# Shaping a minibinder against YoeB

Our starting design is a 92-residue helical minibinder that lays its second, third and fourth helices against the bacterial endoribonuclease YoeB.

Target sequence: MAVLFPPRDDPARLIVLDEQVLADLTYWIRTEPRTAMRIVQLIEHASRDPLQGIGKPEPLKHRGADYWSRRITQEHRLVYLVRSDRVVFIQARYHY

Starting binder: MTLAEFKAELDKLIDSSKPSKQFARLFQIYREVIDALEDDDDDDDDDDDEYSMMGTLYRLFRRVFKSAQEGSNSYELEEKFEALMKKLMKKR

A model of the two together, with the target as the first chain:
Amino acid sequence: MAVLFPPRDDPARLIVLDEQVLADLTYWIRTEPRTAMRIVQLIEHASRDPLQGIGKPEPLKHRGADYWSRRITQEHRLVYLVRSDRVVFIQARYHY
Amino acid sequence: MTLAEFKAELDKLIDSSKPSKQFARLFQIYREVIDALEDDDDDDDDDDDEYSMMGTLYRLFRRVFKSAQEGSNSYELEEKFEALMKKLMKKR
Repeated sequence: MAVLFPPRDDPARLIVLDEQVLADLTYWIRTEPRTAMRIVQLIEHASRDPLQGIGKPEPLKHRGADYWSRRITQEHRLVYLVRSDRVVFIQARYHY
Repeated sequence: MTLAEFKAELDKLIDSSKPSKQFARLFQIYREVIDALEDDDDDDDDDDDEYSMMGTLYRLFRRVFKSAQEGSNSYELEEKFEALMKKLMKKR
């Protein structure tokens, strides 16, 4: 089994990328590719374990239940919504 | 397979499969990454491919593909894309 194609029987939550996150990724790929790589890593980690891990995950209680953020840089946050069956990534630019 | 060949094959795949709006956007992101990598220095041959941006994006896209395929017949697209990725990400 090739390293790049892990088994597909992982019970992890589904990943949903909102249009804003896709636009934010395109921006970072064109301007600061290291930051784009960090965002992709944060998405991967948050999708497997949304409440802990890299980027100092914090609940965003003001925004609503089950909203979370992780630090991309000092100025930028990855914002996502945790559901029982999925993680919805909402924004990967700016500090909300 | 070179990045230029991969990009050409990806374009053919998109033309032939008429992907959903979400798939088309994910493929556009892949093209942007390829363009950025083609502009970089090519001294990456000692790096672990598992953690490269192309490999990381592939692992992410597999999970997004599953989500995006609800209610569509995109299995053929996913299989063809996976085959292209295997050719691109061969071990150095």

Helix 2 forms salt bridges with target Glu19 and Arg30. Helix 3 covers target Met37, Val40 and Ile43 and reaches the strand from Leu14 to Leu17, while helix 4 meets target Leu4 and Phe5. Every structure and outcome here is computed; none is measured.

Each candidate is built on the best design so far, the current lead. Swaps always name binder residues.

## Ser67→Ala + Glu78→Leu

Ser67 touches target Leu14 and hydrogen-bonds to the Ile15 backbone; Glu78 has no steady partner. Per the model, binding moves neither up nor down. Alanine cannot make that side-chain bond, but the pose is too uncertain to interpret.

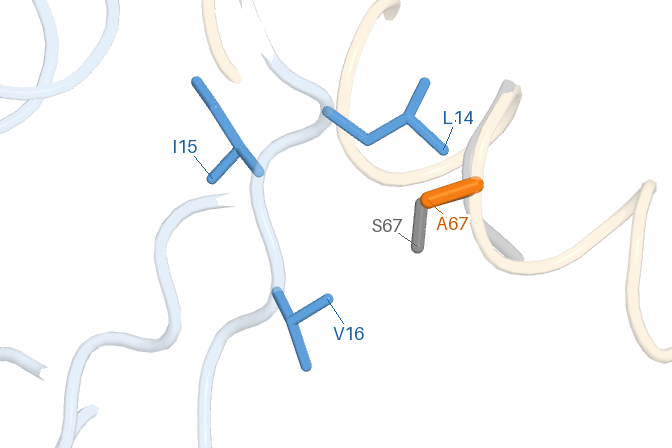
Ser67→Ala beside target Leu14, Ile15 and Val16, with the old side chain gray, the new one orange and target residues blue. These views use one predicted model apiece and draw its polar contacts as dashes; only those that persist from model to model count as bonds in the text.

## Val33→Gln + Asp49→Ile + Glu78→Leu

Of these three, only Val33 touches the target, at Ile29. The swaps likely make the binder neither tighter nor looser. Without a reliable pose, we cannot say how glutamine fits that hydrophobic spot.

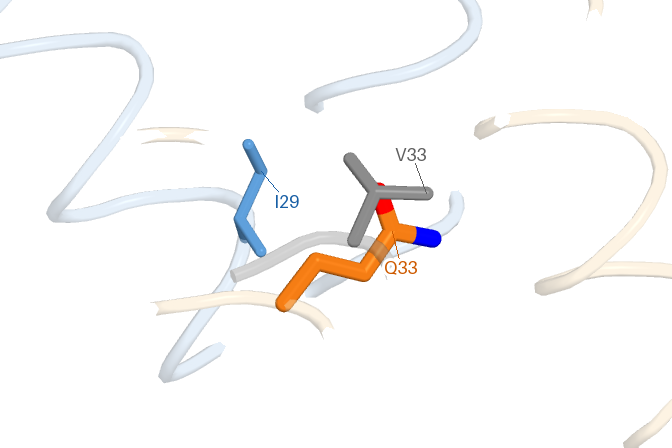
Val33→Gln beside target Ile29.

## Arg25→Gln + Lys86→Leu

Arg25 pairs with target Glu19 and leans on Leu22, while Lys86 meets target Phe5. This pair yields a binder predicted to match the current lead. Glutamine gives up the salt bridge's charge, but the placement is uncertain.

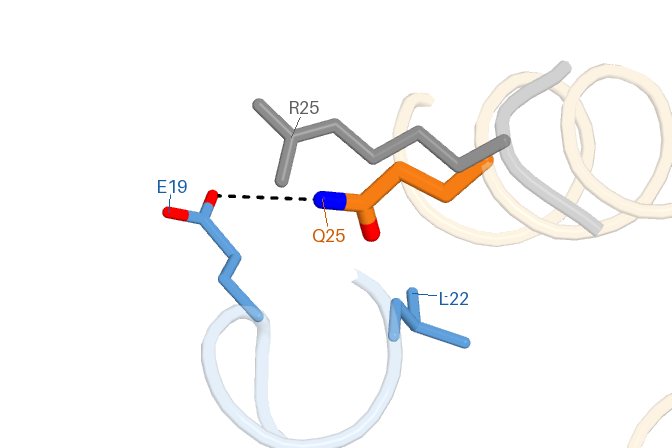
Arg25→Gln beside target Glu19 and Leu22.

## Asp43→Ala

Asp43 sits in the binder's acidic loop, without a steady target contact. Predicted recognition is about equal to the current lead's. The pose is unresolved, though little change makes sense away from the interface.

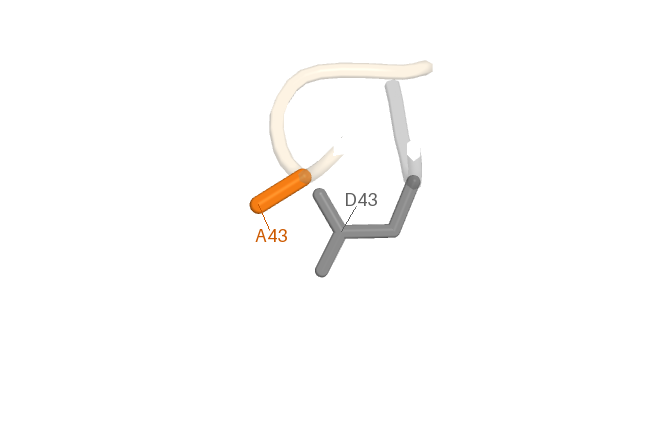
Asp43→Ala, with no target residue close enough to draw.

## Arg25→Lys + Ile29→Asp + Glu32→Asp

On helix 2, Arg25 pairs with target Glu19, binder Ile29 touches target Leu22, and Glu32 meets target Thr26 and Arg30. Per the model, binding moves downward. No dependable pose emerges. A charge beside leucine could be costly, as could shorter salt-bridge partners, and we cannot separate them.

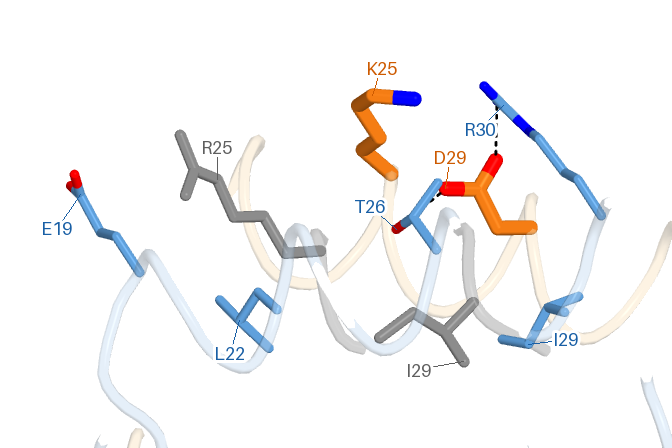
Ile29→Asp and Arg25→Lys near target Glu19, Leu22, Thr26, Ile29 and Arg30.

## Arg63→Lys + Lys66→Leu

Arg63 lies against target Ile15 and hydrogen-bonds to Ser47; Lys66 has no regular partner. Predicted binding is neither tighter nor looser. The pose shifts, and Lys63 keeps Ile15 but loses the bond and sits near the like-charged target Arg48. Leu66 finds no partner.

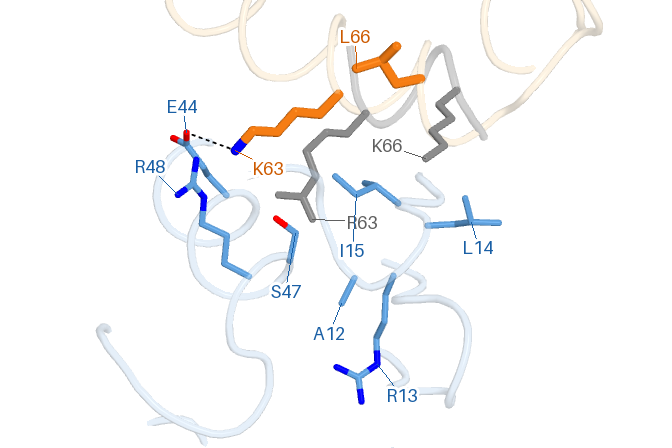
Arg63→Lys and Lys66→Leu near target Leu14, Ile15, Ser47 and Arg48.

## Asp42→Glu

Asp42 is another loop residue with no lasting hold on YoeB. The swap yields a binder predicted to equal the current lead. The pose is uncertain, and the chemistry changes little: the same charge, slightly longer.

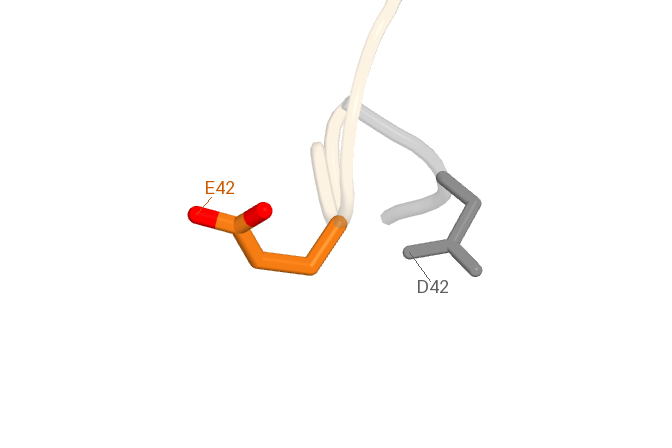
Asp42→Glu laid onto the earlier pose, with no target residue close enough to draw.

## Tyr51→Phe

Tyr51, on helix 3, makes no consistent target contact. Modelled recognition stays about equal. The pose is again unreliable, but the lost hydroxyl had no evident partner on YoeB. The starting design is still our lead.

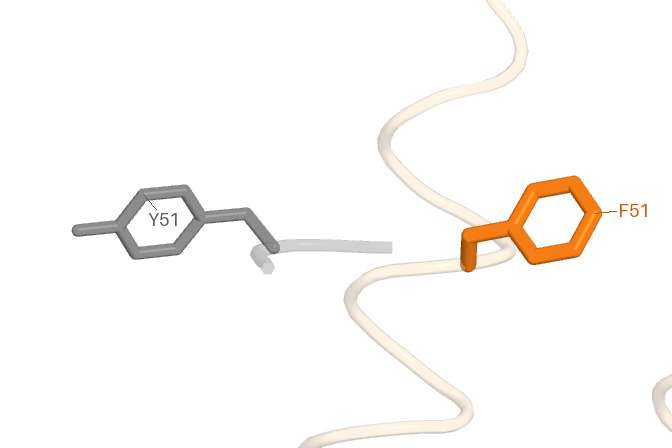
Tyr51→Phe laid onto the earlier pose, with no target residue close enough to draw.

## Leu60→Val

Leu60, midway along helix 3, rests against target Val40 and Ile43. Per the model, binding moves upward. Val60 touches target Ile15, Ile43 and Glu44, and binder Glu32 picks up target Ile29. The shorter, still hydrophobic side chain may let the helix settle between the target's strand and helix. We carry this swap forward.

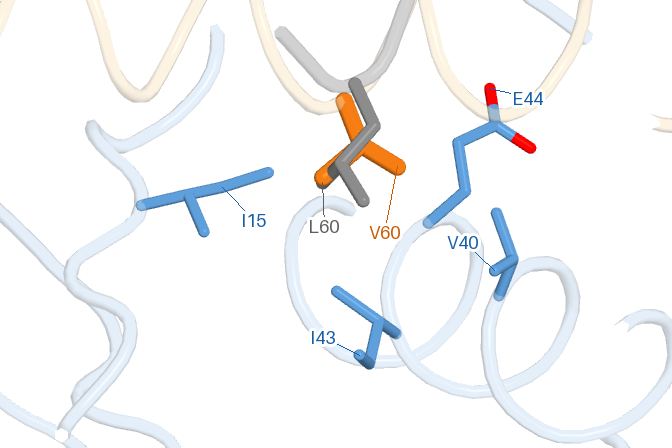
Leu60→Val among target Ile15, Val40, Ile43 and Glu44.

## Ile29→Val + Met53→Leu + Tyr58→Phe

In the current lead, binder Ile29 grazes target Leu22, Thr26 and Ile29, Met53 meets target Ala36 and Met37, and Tyr58 lacks a steady partner. These swaps likely make a looser binder. Val29 settles against Leu22 and Leu53 adds Val40, but binder Arg63 loses its contact and backbone hydrogen bond with target Ser47. That loss may outweigh the added packing.

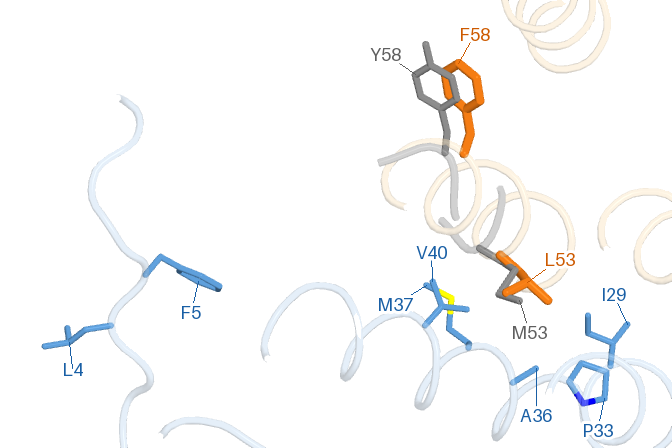
Met53→Leu and Tyr58→Phe near target Phe5, Ala36, Met37 and Val40.

## Val33→Ala + Met53→Ala + Lys66→Val

Val33 touches target Ile29, Met53 covers Ala36 and Met37, and Lys66 now meets Leu14. Together the swaps yield a binder predicted to be looser. Ala33 keeps its partner, but Ala53 only brushes Met37, and Val66 only skims target Arg8 and Leu14. Binder Val60 also loses target Ile15. Shortening all three probably leaves this surface underfilled, despite some new contacts elsewhere.

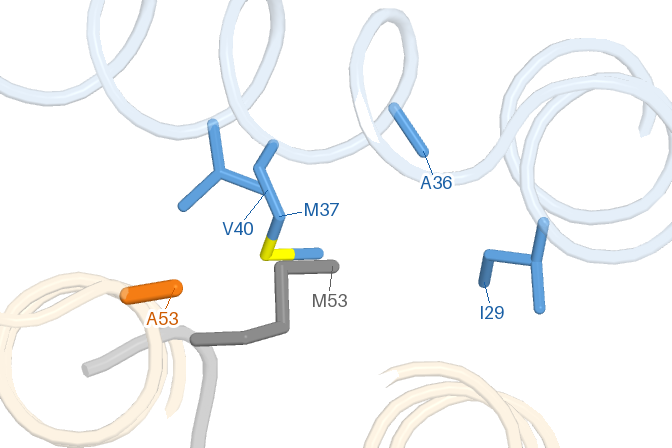
Met53→Ala near target Ile29, Ala36, Met37 and Val40.

## Gln22→His + Ala24→Leu + Ile29→Val

Back on helix 2, Gln22 grazes target Leu17, Ala24 has no steady partner, and binder Ile29 lightly meets target Leu22, Thr26 and Ile29. Predicted recognition is greatly improved, and this candidate becomes the current lead.

Val29 rests against target Leu22, while His22 and Leu24 make no steady contact. Binder Leu26 gains target Leu22, Val33 gains Met37, and Glu70 pairs with target Arg86, though Arg63 loses its bond to the Ser47 backbone. Helix 2 may be seated better, and leucine could help indirectly. But Val29 also appeared in a weaker candidate, so no single swap earns the credit.

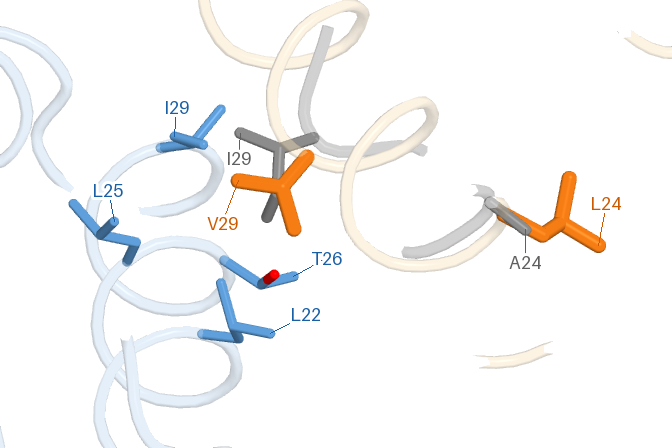
Ile29→Val and Ala24→Leu near target Leu22, Leu25, Thr26 and Ile29.

## Asp49→Glu + Arg62→Lys

Neither helix 3 residue steadily touches the target in the current lead. Per the model, binding moves downward. Both charges are preserved and neither replacement finds a partner, so the contacts don't explain the decline.

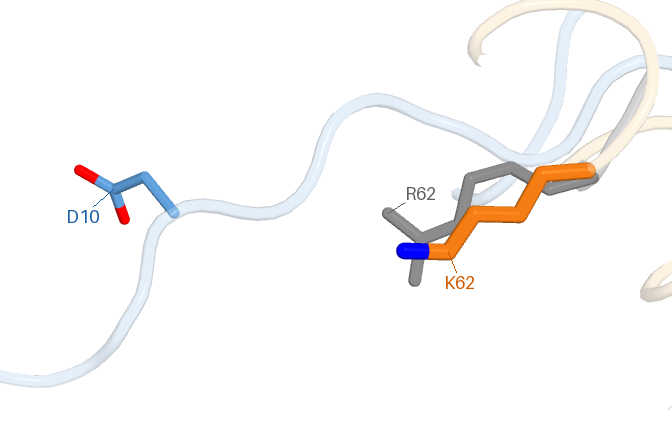
Arg62→Lys near target Asp10.

## Asp44→Gly + Met53→Lys + Ser67→Thr

Asp44 is a loop residue without a partner, Met53 touches target Met37, and Ser67 meets Leu14 and bonds to the Ile15 backbone. The combination likely makes a looser binder. Lys53 keeps Met37, and Thr67 keeps the bond while trading Leu14 for Val16. Binder Glu32 loses its salt bridge to target Arg30, and Val33 loses Met37; these losses may contribute.

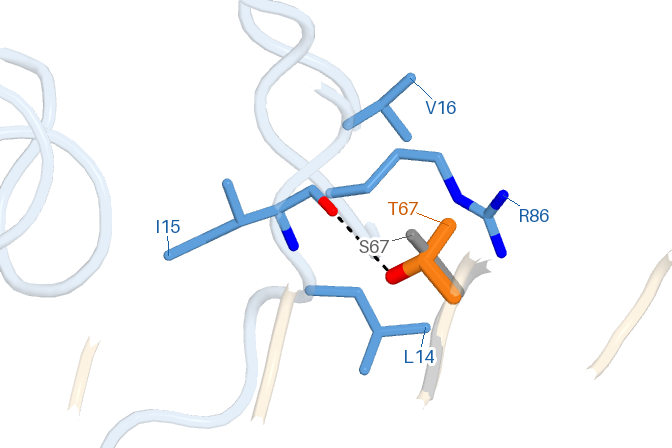
Ser67→Thr beside target Leu14, Ile15, Val16 and Arg86.

## Asp45→Tyr + Ser67→Thr

Asp45 has no regular target contact, while Ser67 holds the strand at target Leu14 and Ile15. This pair yields a binder predicted to be much looser. Thr67 keeps both interactions and Tyr45 gains none, so the contacts leave the drop unexplained. Threonine is suspect, appearing in both declines and suiting helices poorly, but it is never tested alone.

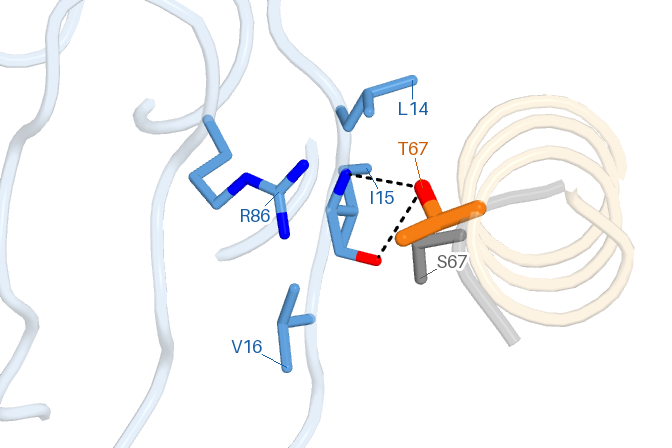
Ser67→Thr with target Leu14, Ile15, Val16 and Arg86.

## Met53→Lys + Val64→Ala

Met53 lies against target Met37, and Val64 against target Ile15 and Leu17. Predicted recognition is improved, and we keep both swaps.

Lys53 retains Met37, presumably through its hydrocarbon stem, and Ala64 touches only Leu17. Binder His22 now hydrogen-bonds to target Glu19 and the Leu17 backbone, and Val29 gains target Leu25, although Val33 loses Met37. The smaller alanine may let helix 2 draw closer, but neither swap is isolated.

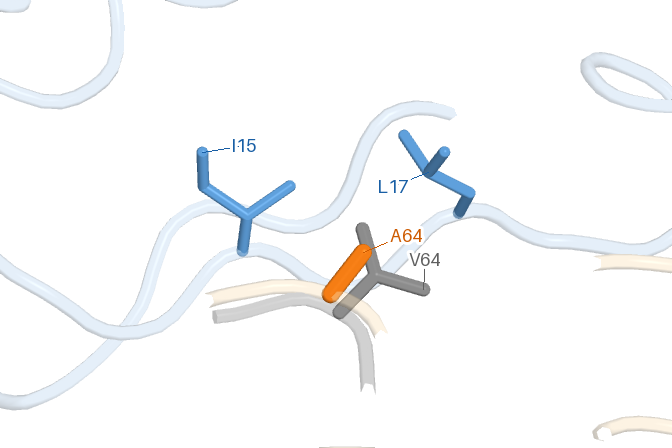
Val64→Ala beside target Ile15 and Leu17.

## Glu79→Gln

Glu79, on helix 4, lies against target Arg8 and forms a salt bridge with it. Per the model, binding moves neither up nor down. Gln79 only brushes Arg8, but binder Glu78 takes up the salt bridge, plausibly compensating. We stay with the current lead.

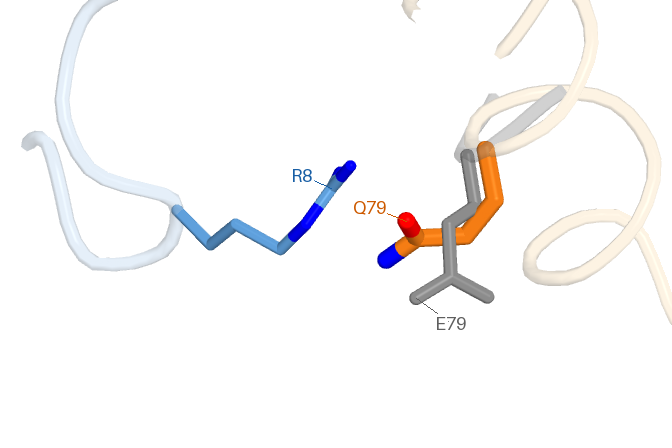
Glu79→Gln beside target Arg8.

## What YoeB wants from a binder

The best design carries Gln22→His + Ala24→Leu + Ile29→Val + Met53→Lys + Leu60→Val + Val64→Ala. It is predicted to bind far better than the start, with a confidently modelled interface.

Final binder: MTLAEFKAELDKLIDSSKPSKHFLRLFQVYREVIDALEDDDDDDDDDDDEYSKMGTLYRVFRRAFKSAQEGSNSYELEEKFEALMKKLMKKR

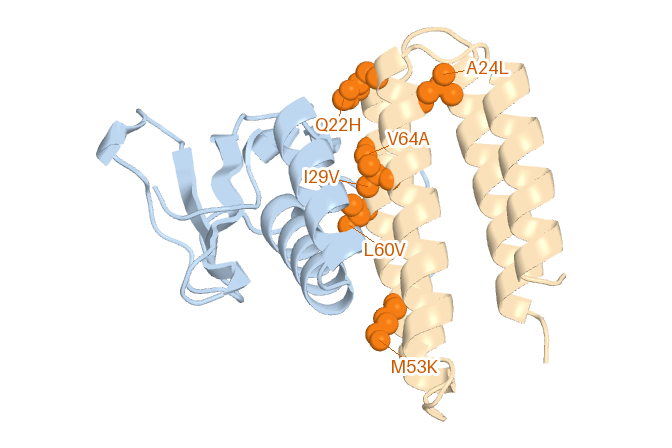
The final complex, with the target pale blue, the binder pale orange and side chains changed from the start as orange spheres.

The predictions favor compact hydrophobic side chains at the center: binder Val60 among target Ile15, Val40 and Ile43, Ala64 against Leu17, and Val29 against Leu22 and Leu25. Only Val60 has the support of a single swap. Binder Leu57 and a long side chain at 53 cover target Met37, while Tyr58, Met85, Lys86 and Met89 gather around target Phe5.

Around that center, the favored design places polar partners. Binder His22 and Arg25 meet target Glu19, Glu32 meets Arg30, Arg59 meets Glu44, and Glu79 and Glu82 meet Arg8. Binder Arg63 and Ser67 hydrogen-bond to the target backbone at Arg13 and Ile15.

The predictions argue against aspartate at binder position 29, threonine at 67, and shrinking 33, 53 and 66 together, though each warning comes from combined swaps. They show no gain from altering the acidic loop.